The target is the acetolactate synthase 3 regulatory subunit from Planctomycetota: MKIQQLSVFLENKPGQMAAVFDILGKSSVNIITMSTADTEQFGILRIITPEWEKAKTVLEKGQFVVNLTPVIAIQVPHKPGGLSSILALFQNQGINIEYMYAFPCAHTTEAVLIARFEDPCNVADVINATSDFKILSEADVFKEKKSCEIQS

The starting design is a 90-residue minibinder: GKTAEELLEEAVENAVFLVELFFADQADEIRKLLEAKVAELEEEVDTDGIVSNSAEMYPKKDPNTYQLKMSFITEDGRQLTVSVDVKVKQ

Predicted starting complex, target first:
């Protein structure tokens, strides 16, 4: 069970972020969360949005390079250290994580962890065999956008 | 919108949140390290133009070590980063 993340490639020149926000705003795309990553040669803007297909289309019309990247959303336990055991589980199962980021839910104290895996095969089965962690579907993440919206 | 100072502070809070989820007993120590690194960044480069932030966690070669990385993009297109390593305690 995977969620589509947009990966937007940014050049190291003025106005790239402003252009992205202008394009998405004019197309009424709702951003749930976003994160930036740095490579040696360019920036990557990671975006989670229910309108990912429209967002990809309008950004490509604006001459941005955009990829769809499947990621897994995990409901975060509402306590400090609540996810400490998941890293050991992944290591024991040979599951390699590429990166992780999190965003809070606007109407609750719970949060969503977004993770990208090198080989996502069996990741859902491993997580679902636990009683402590829950994988969220697109419907879970996007249907509850008012309770999970980012207010920044 | 948010000021550059607010975006820097938000990145620290989001990074500490990640540490609290996985490495709760290290959160206070990591906050101090990140705040020191932000102060160092502010002394070395112009941060007034920051318009975005992020906090991400990456595994490292040592399986007990993770890179906690804050990334920023400025209005003029610069990409700024701050990172610390977090080790899993046994």
């Amino acid at each position: 069970m995977k969620i589509q993340q947009l990966s937007v490639f940014l050049e190291n020149k003025p106005g790239q972020m402003a252009a992205v926000f202008d394009i998405l705003g004019k197309s009424s795309v709702n951003i749930i969360t976003m994160s930036t990553a740095d490579t040696e040669q360019f920036g990557i803007l990671r975006i989670i949005t229910p309108e990912w297909e429209k967002a990809k289309t309008v950004l490509e019309k604006g001459q941005f390079v955009v990829n769809l990247t499947p990621v897994i959303a995990i409901q975060v336990p509402h306590k400090p250290g609540g996810l400490s055991s998941i890293l050991a589980l992944f290591q024991n199962q040979g599951i390699n994580i590429e990166y992780m980021y999190a965003f809070p839910c606007a109407h609750t104290t719970e949060a969503v962890l977004i993770a990208r895996f090198e080989d996502p095969c069996n990741v859902a089965d491993v997580i679902n065999a636990t009683s402590d962690f829950k994988i969220l579907s697109e419907a879970d993440v996007f249907k509850e956008k008012k309770s999970c919206e980012i207010q920044s | 919108g948010k000021t550059a100072e607010e975006l820097l502070e938000e990145a620290v809070e989001n990074a500490v949140f990640l540490v609290e989820l996985f490495f709760a007993d290290q959160a206070d120590e990591i906050r101090k390290l990140l705040e020191a690194k932000v102060a160092e960044l502010e002394e070395e480069v112009d941060t007034d133009g920051i318009v975005s932030n992020s906090a991400e966690m990456y595994p490292k070669k040592d399986p007990n070590t993770y890179q906690l990385k804050m990334s920023f993009i400025t209005e003029d297109g610069r990409q700024l980063t701050v990172s610390v390593d977090v080790k899993v305690k046994q």

The site has two parts. The binder's first helix lies against a largely hydrophobic surface that includes target L83, L87, M100 and A102. Its strands run along target S35, T36 and I97 through Y101, and reach toward the loop around target N12 and G15. All structures here are predicted, and every effect on binding is judged from those models rather than measured.

We begin with E20→M in the binder's first helix, where the glutamate's only contact is a backbone hydrogen bond to target G81. The variant is thought to be better able to bind the target. Methionine keeps that bond and also rests against target P80, whose nonpolar ring probably suits it better than a carboxylate. This design becomes the current lead.

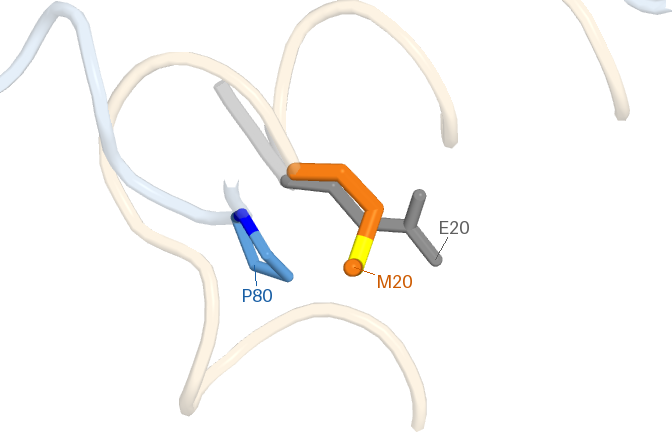
E20→M beside target P80, with the old side chain gray, the new one orange and target residues blue. Dashes in these pictures mark polar contacts in a single prediction; the text goes by what most predictions agree on, which may be fewer bonds.

Next is M57→E in the first strand, where methionine both pairs with the backbone of target M100 and lies against its side chain. Predicted affinity falls far below that of the current lead. The model no longer places the binder reliably, plausibly because a charge is costly to bury in this hydrophobic spot.

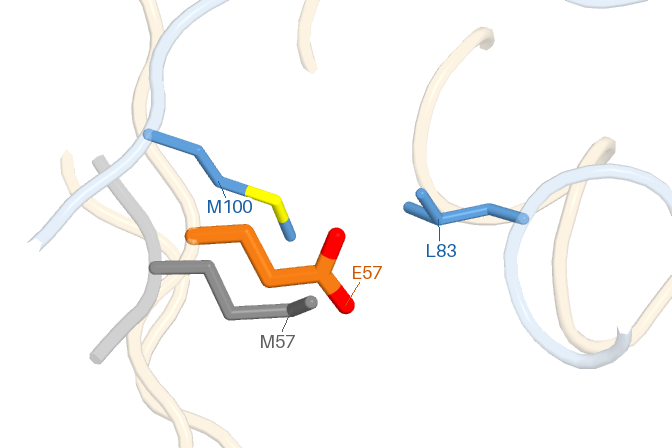
M57→E with target L83 and M100.

L7→A + L18→T changes two leucines in the first helix. L7 has no consistent target contact, while L18 leans on target Y101. With both in place, modelled binding drops sharply. A7 stays clear of the target, and T18 only grazes target A102. Losing the Y101 contact is a likely cause, though shortening L7 could also unsettle the binder's fold.

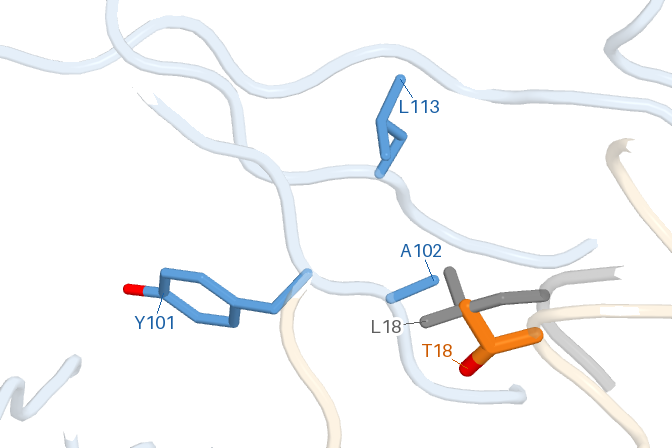
L18→T with target Y101, A102 and L113.

The following round tries E10→P + F72→M. E10, in the first helix, makes no lasting target contact, and F72, in the second strand, just brushes target T36. This binder is predicted to engage the target less tightly than the current lead does. P10 reaches target S152 and M72 sits clear, while binder L18 and L21 lose target Y101 and V76. Proline may distort the helix, but the two replacements cannot be separated.

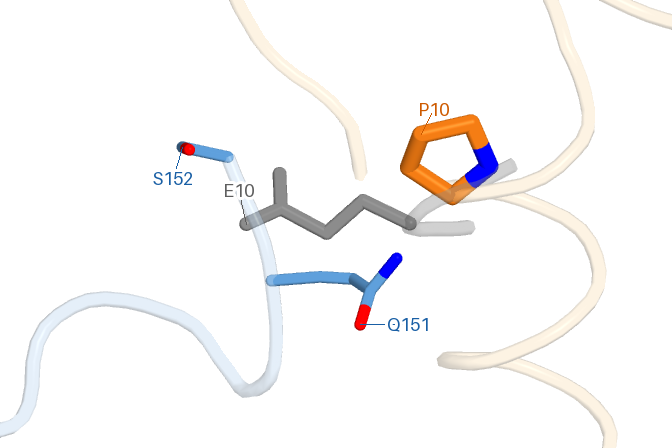
E10→P with target Q151 and S152.

P59→K replaces a first-strand proline that sits against target I97. The variant is expected to fall well short of the current lead. No dependable binding arrangement emerges. A flexible, charged lysine presumably supplies neither the ring's compact nonpolar surface nor its restraint on the backbone.

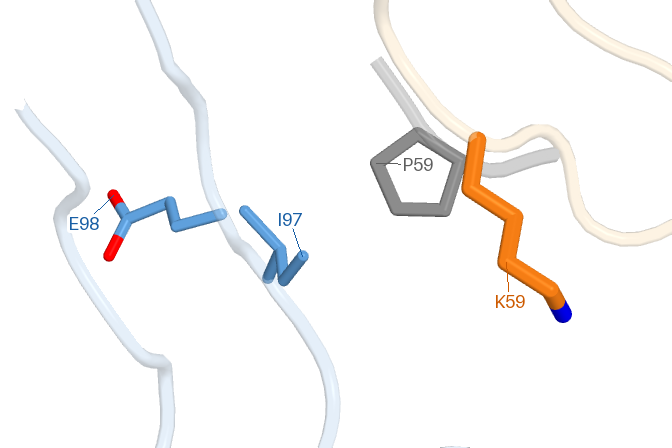
P59→K with target I97 and E98.

E75→K reverses the charge of a binder loop residue whose backbone hydrogen-bonds to target G15. The replacement is thought to leave the binder much less able to bind, and its placement becomes uncertain. A backbone bond does not explain such sensitivity to the side chain; perhaps glutamate helps shape the loop.

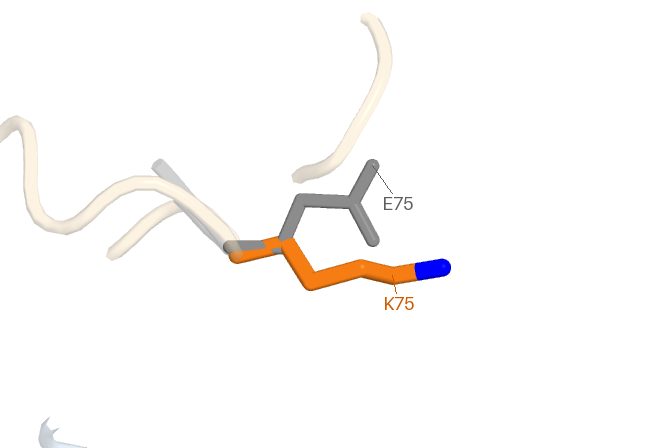
E75→K laid onto the earlier design's pose, with no target residue near enough to draw.

Q79→R is in the third strand, where glutamine hydrogen-bonds to target N12 and touches target D38. Computed affinity rises relative to the current lead. Arginine preserves both contacts, forms a salt bridge with D38, reaches target F42 and hydrogen-bonds to the backbone of target T39. Its length and positive charge seem well matched to this acidic stretch. The current lead now carries M20 and R79.

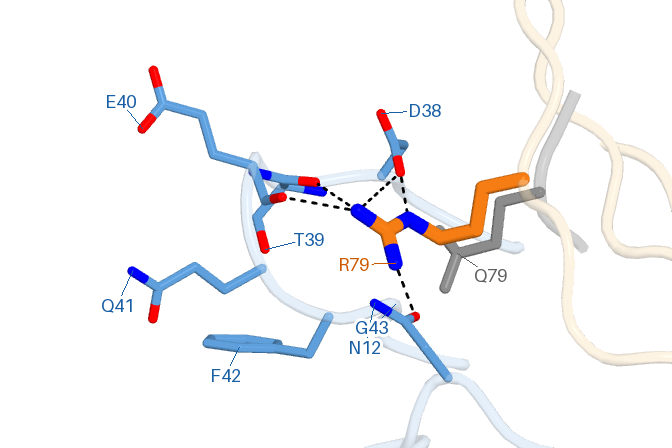
Q79→R with target N12, D38, T39 and F42.

In L18→V + V51→W, the helix leucine again starts against target Y101, and the first-strand valine against target M17. With this pair, predicted binding falls steeply. W51 keeps M17 and adds target F21, but V18 gives up Y101 and only skims target A102. Threonine did the same, suggesting that short, beta-branched residues lack the reach, although neither was tried alone.

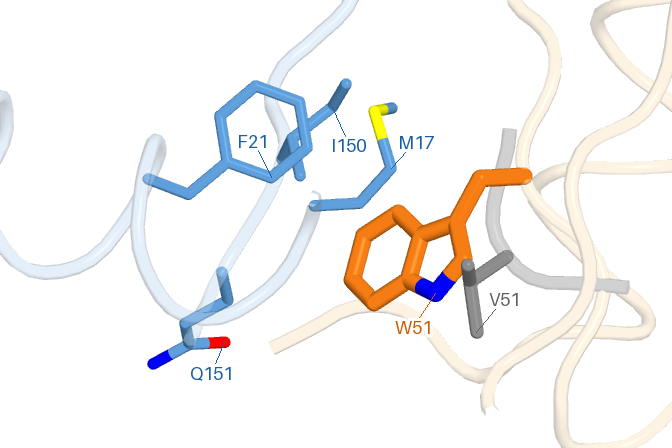
V51→W with target M17, F21, I150 and Q151.

E56→L replaces a first-strand glutamate that forms a salt bridge with target R46, hydrogen-bonds to target S35 and touches target Y101. The modelled binder engages the target far less tightly than the current lead. Leucine lies against target Y99 and Y101 but can make neither polar interaction. The aromatic contact apparently cannot pay for leaving R46 without its partner.

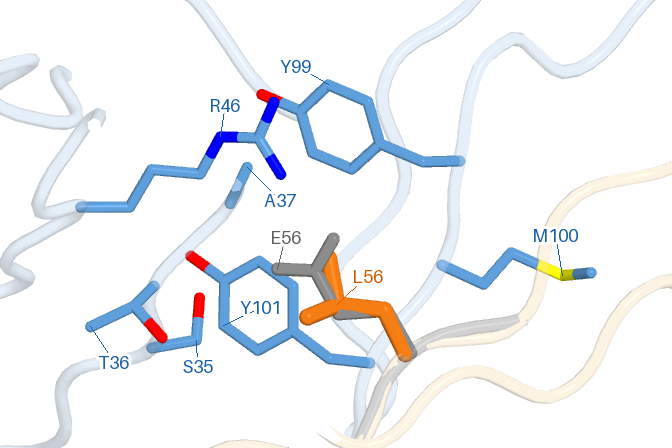
E56→L with target S35, R46, Y99 and Y101.

M20→Y returns to the helix position that touches target P80 and bonds to the backbone of target G81. This variant is expected to trail the current lead by a wide margin. Tyrosine retains both contacts and adds target K79, while binder F22 loses target I86. The contacts hardly explain so large a drop, though a rigid ring may seat the helix less well than methionine.

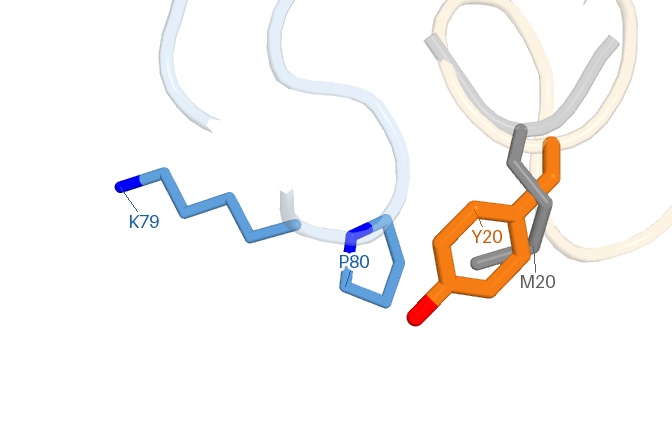
M20→Y with target K79 and P80.

M57→Q puts a neutral polar residue in place of the methionine paired with target M100. The binder is thought to be far less able to bind. As with glutamate, the model cannot settle on a placement. Charge alone therefore seems not to be the trouble, and the position probably needs a hydrophobic side chain.

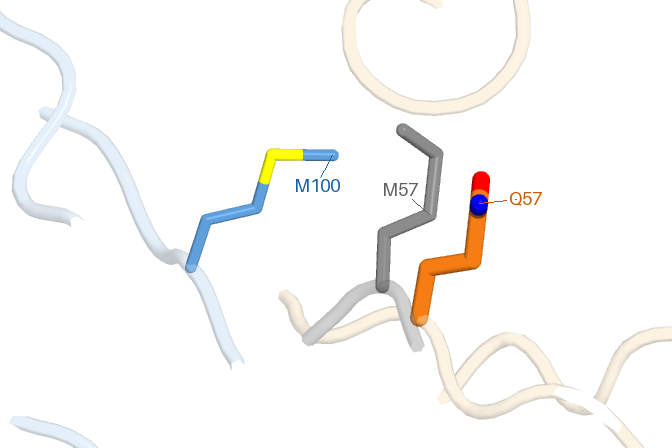
M57→Q with target M100.

F17→S replaces the helix phenylalanine that covers target A102, P104 and A111. Predicted affinity falls a long way relative to the current lead. Serine makes no persistent target contact, and binder M20 and F22 lose target P80 and I86. The ring likely anchors this stretch of helix on a nonpolar patch that serine cannot reach.

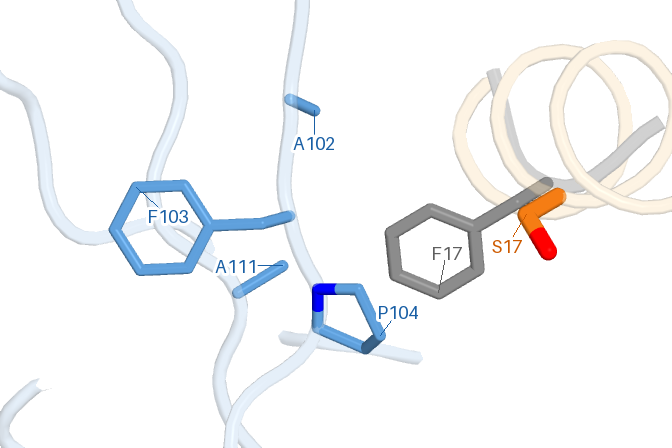
F17→S with target A102, F103, P104 and A111.

M20→W + F22→L alters the methionine beside target P80 and G81, along with a phenylalanine nestled among target L83, I86, L87, M100 and L113. With both in place, computed binding falls. W20 extends to target H78 and K79. L22 keeps L83 and L87 and gains a backbone hydrogen bond to target S84, but loses the rest. An underfilled pocket is a reasonable explanation, though another aromatic at position 20 could also contribute.

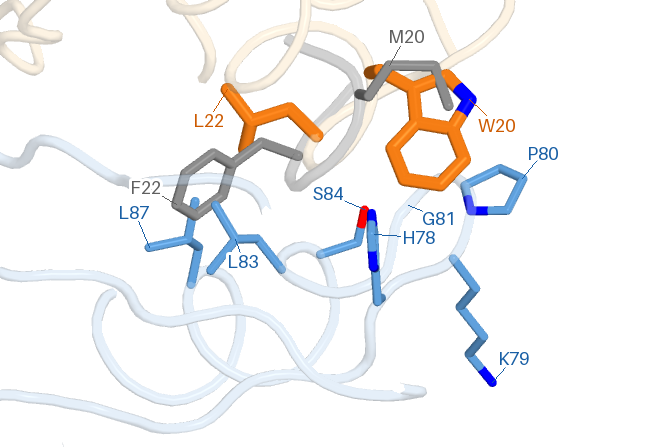
M20→W + F22→L with target H78, K79, P80, L83, S84 and L87.

N53→R + E75→T changes a first-strand asparagine that grazes target T36 and the loop glutamate bonded to target G15. The binder is predicted to engage much less tightly than the current lead. Neither new residue holds a target contact, and binder V51 loses target M17. This fits a role for E75 in shaping the loop, but R53 may share the blame.

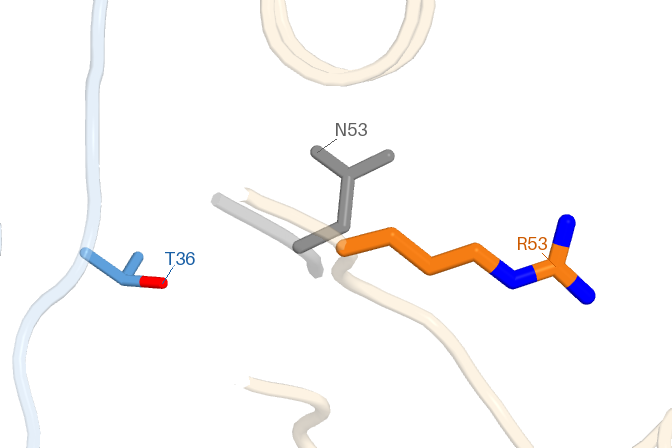
N53→R with target T36.

F17→Y + I73→A involves the ring over target A102, P104 and A111, and a second-strand isoleucine touching target M17 and T36. The variant is expected to roughly equal the current lead, which stays in place. Y17 keeps A102 and P104, while A73 only brushes its former partners. Retaining an aromatic at 17 may be what matters, although opposing effects could be cancelling.

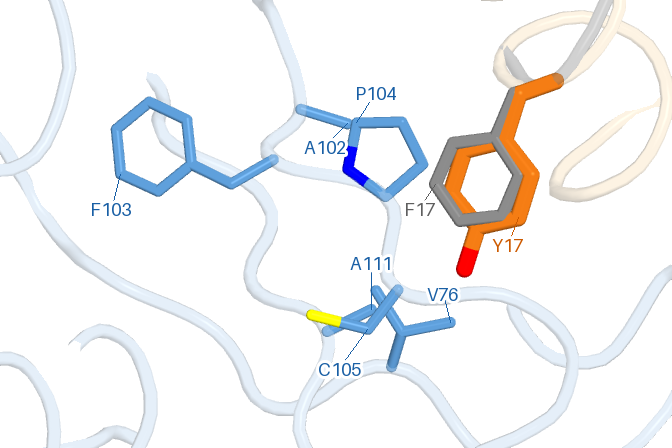
F17→Y with target A102, P104 and A111.

G77→E adds a side chain at a third-strand glycine that lightly touches target N12, K13 and P14. The variant is thought to be less able to bind. Glutamate contacts target K13, P14 and Q16 and hydrogen-bonds to the backbone of target Q16 and M17. However, binder V51 loses M17, and binder E75 and R79 lose their bonds to target G15 and T39. The added bulk probably displaces its neighbours.

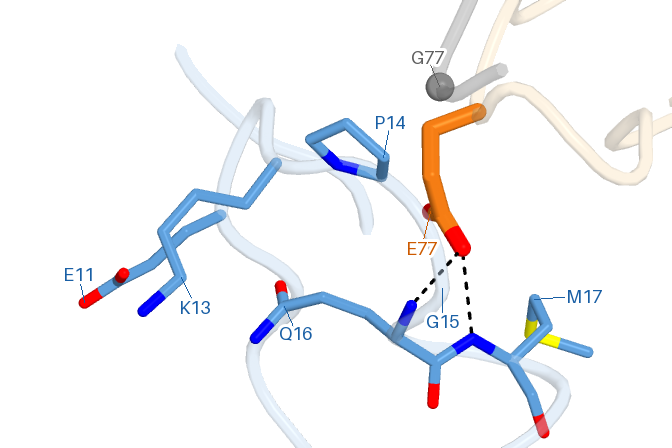
G77→E with target K13, P14, G15, Q16 and M17.

S52→F + V88→R replaces a first-strand serine that just reaches target M17 and T36, and a loop valine with no stable target contact. Modelled affinity rises relative to the current lead. F52 settles among target M17, M34, S35, T36 and L45, apparently filling a largely nonpolar hollow. R88 touches target A88 and hydrogen-bonds to target Q91. Either or both could account for the gain, and both are carried forward.

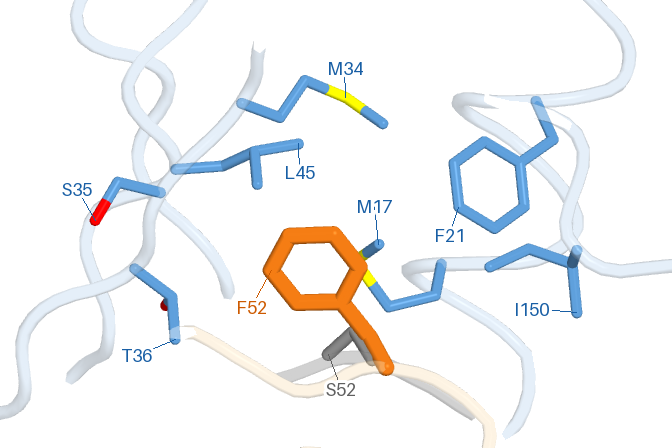
S52→F with target M17, M34, S35, T36 and L45.

The best design overall carries E20→M + S52→F + Q79→R + V88→R. It is predicted to bind far better than the starting design, with a confidently modelled interface.

Its sequence is: GKTAEELLEEAVENAVFLVMLFFADQADEIRKLLEAKVAELEEEVDTDGIVFNSAEMYPKKDPNTYQLKMSFITEDGRRLTVSVDVKRKQ

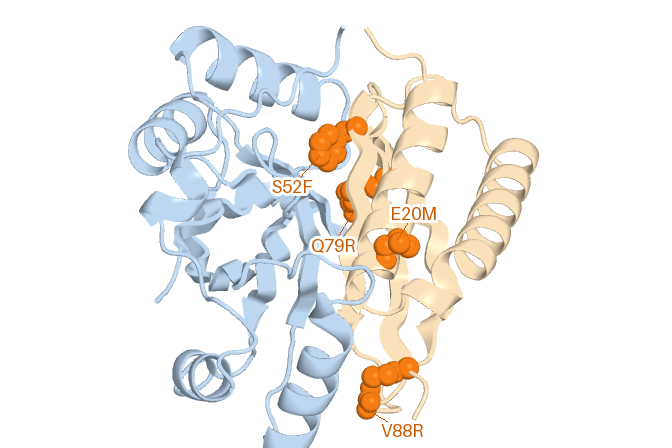
The final complex, with the target pale blue, the binder pale orange and side chains that differ from the start as orange spheres.

For this target, the predictions favor hydrophobic anchors flanked by well-matched polar residues. The binder's helix wants an aromatic at 17 over target A102 and P104, and methionine rather than glutamate or tyrosine at 20. Paired replacements suggest keeping L18 against target Y101 and F22 in the pocket around target L83 and L113. Along the first strand, the models prefer M57 against target M100, P59 against target I97, and an acid at 56 facing target R46. Arginine at 79 complements target D38, while F52 near target M34 and L45 and R88 near target Q91 are supported as a pair.

The models argue against shrinking the anchors, putting polar side chains at 57, replacing E75 or crowding G77, and possibly against proline in the helix. New contacts alone are a poor guide, since several variants gain them and are still predicted to bind more weakly.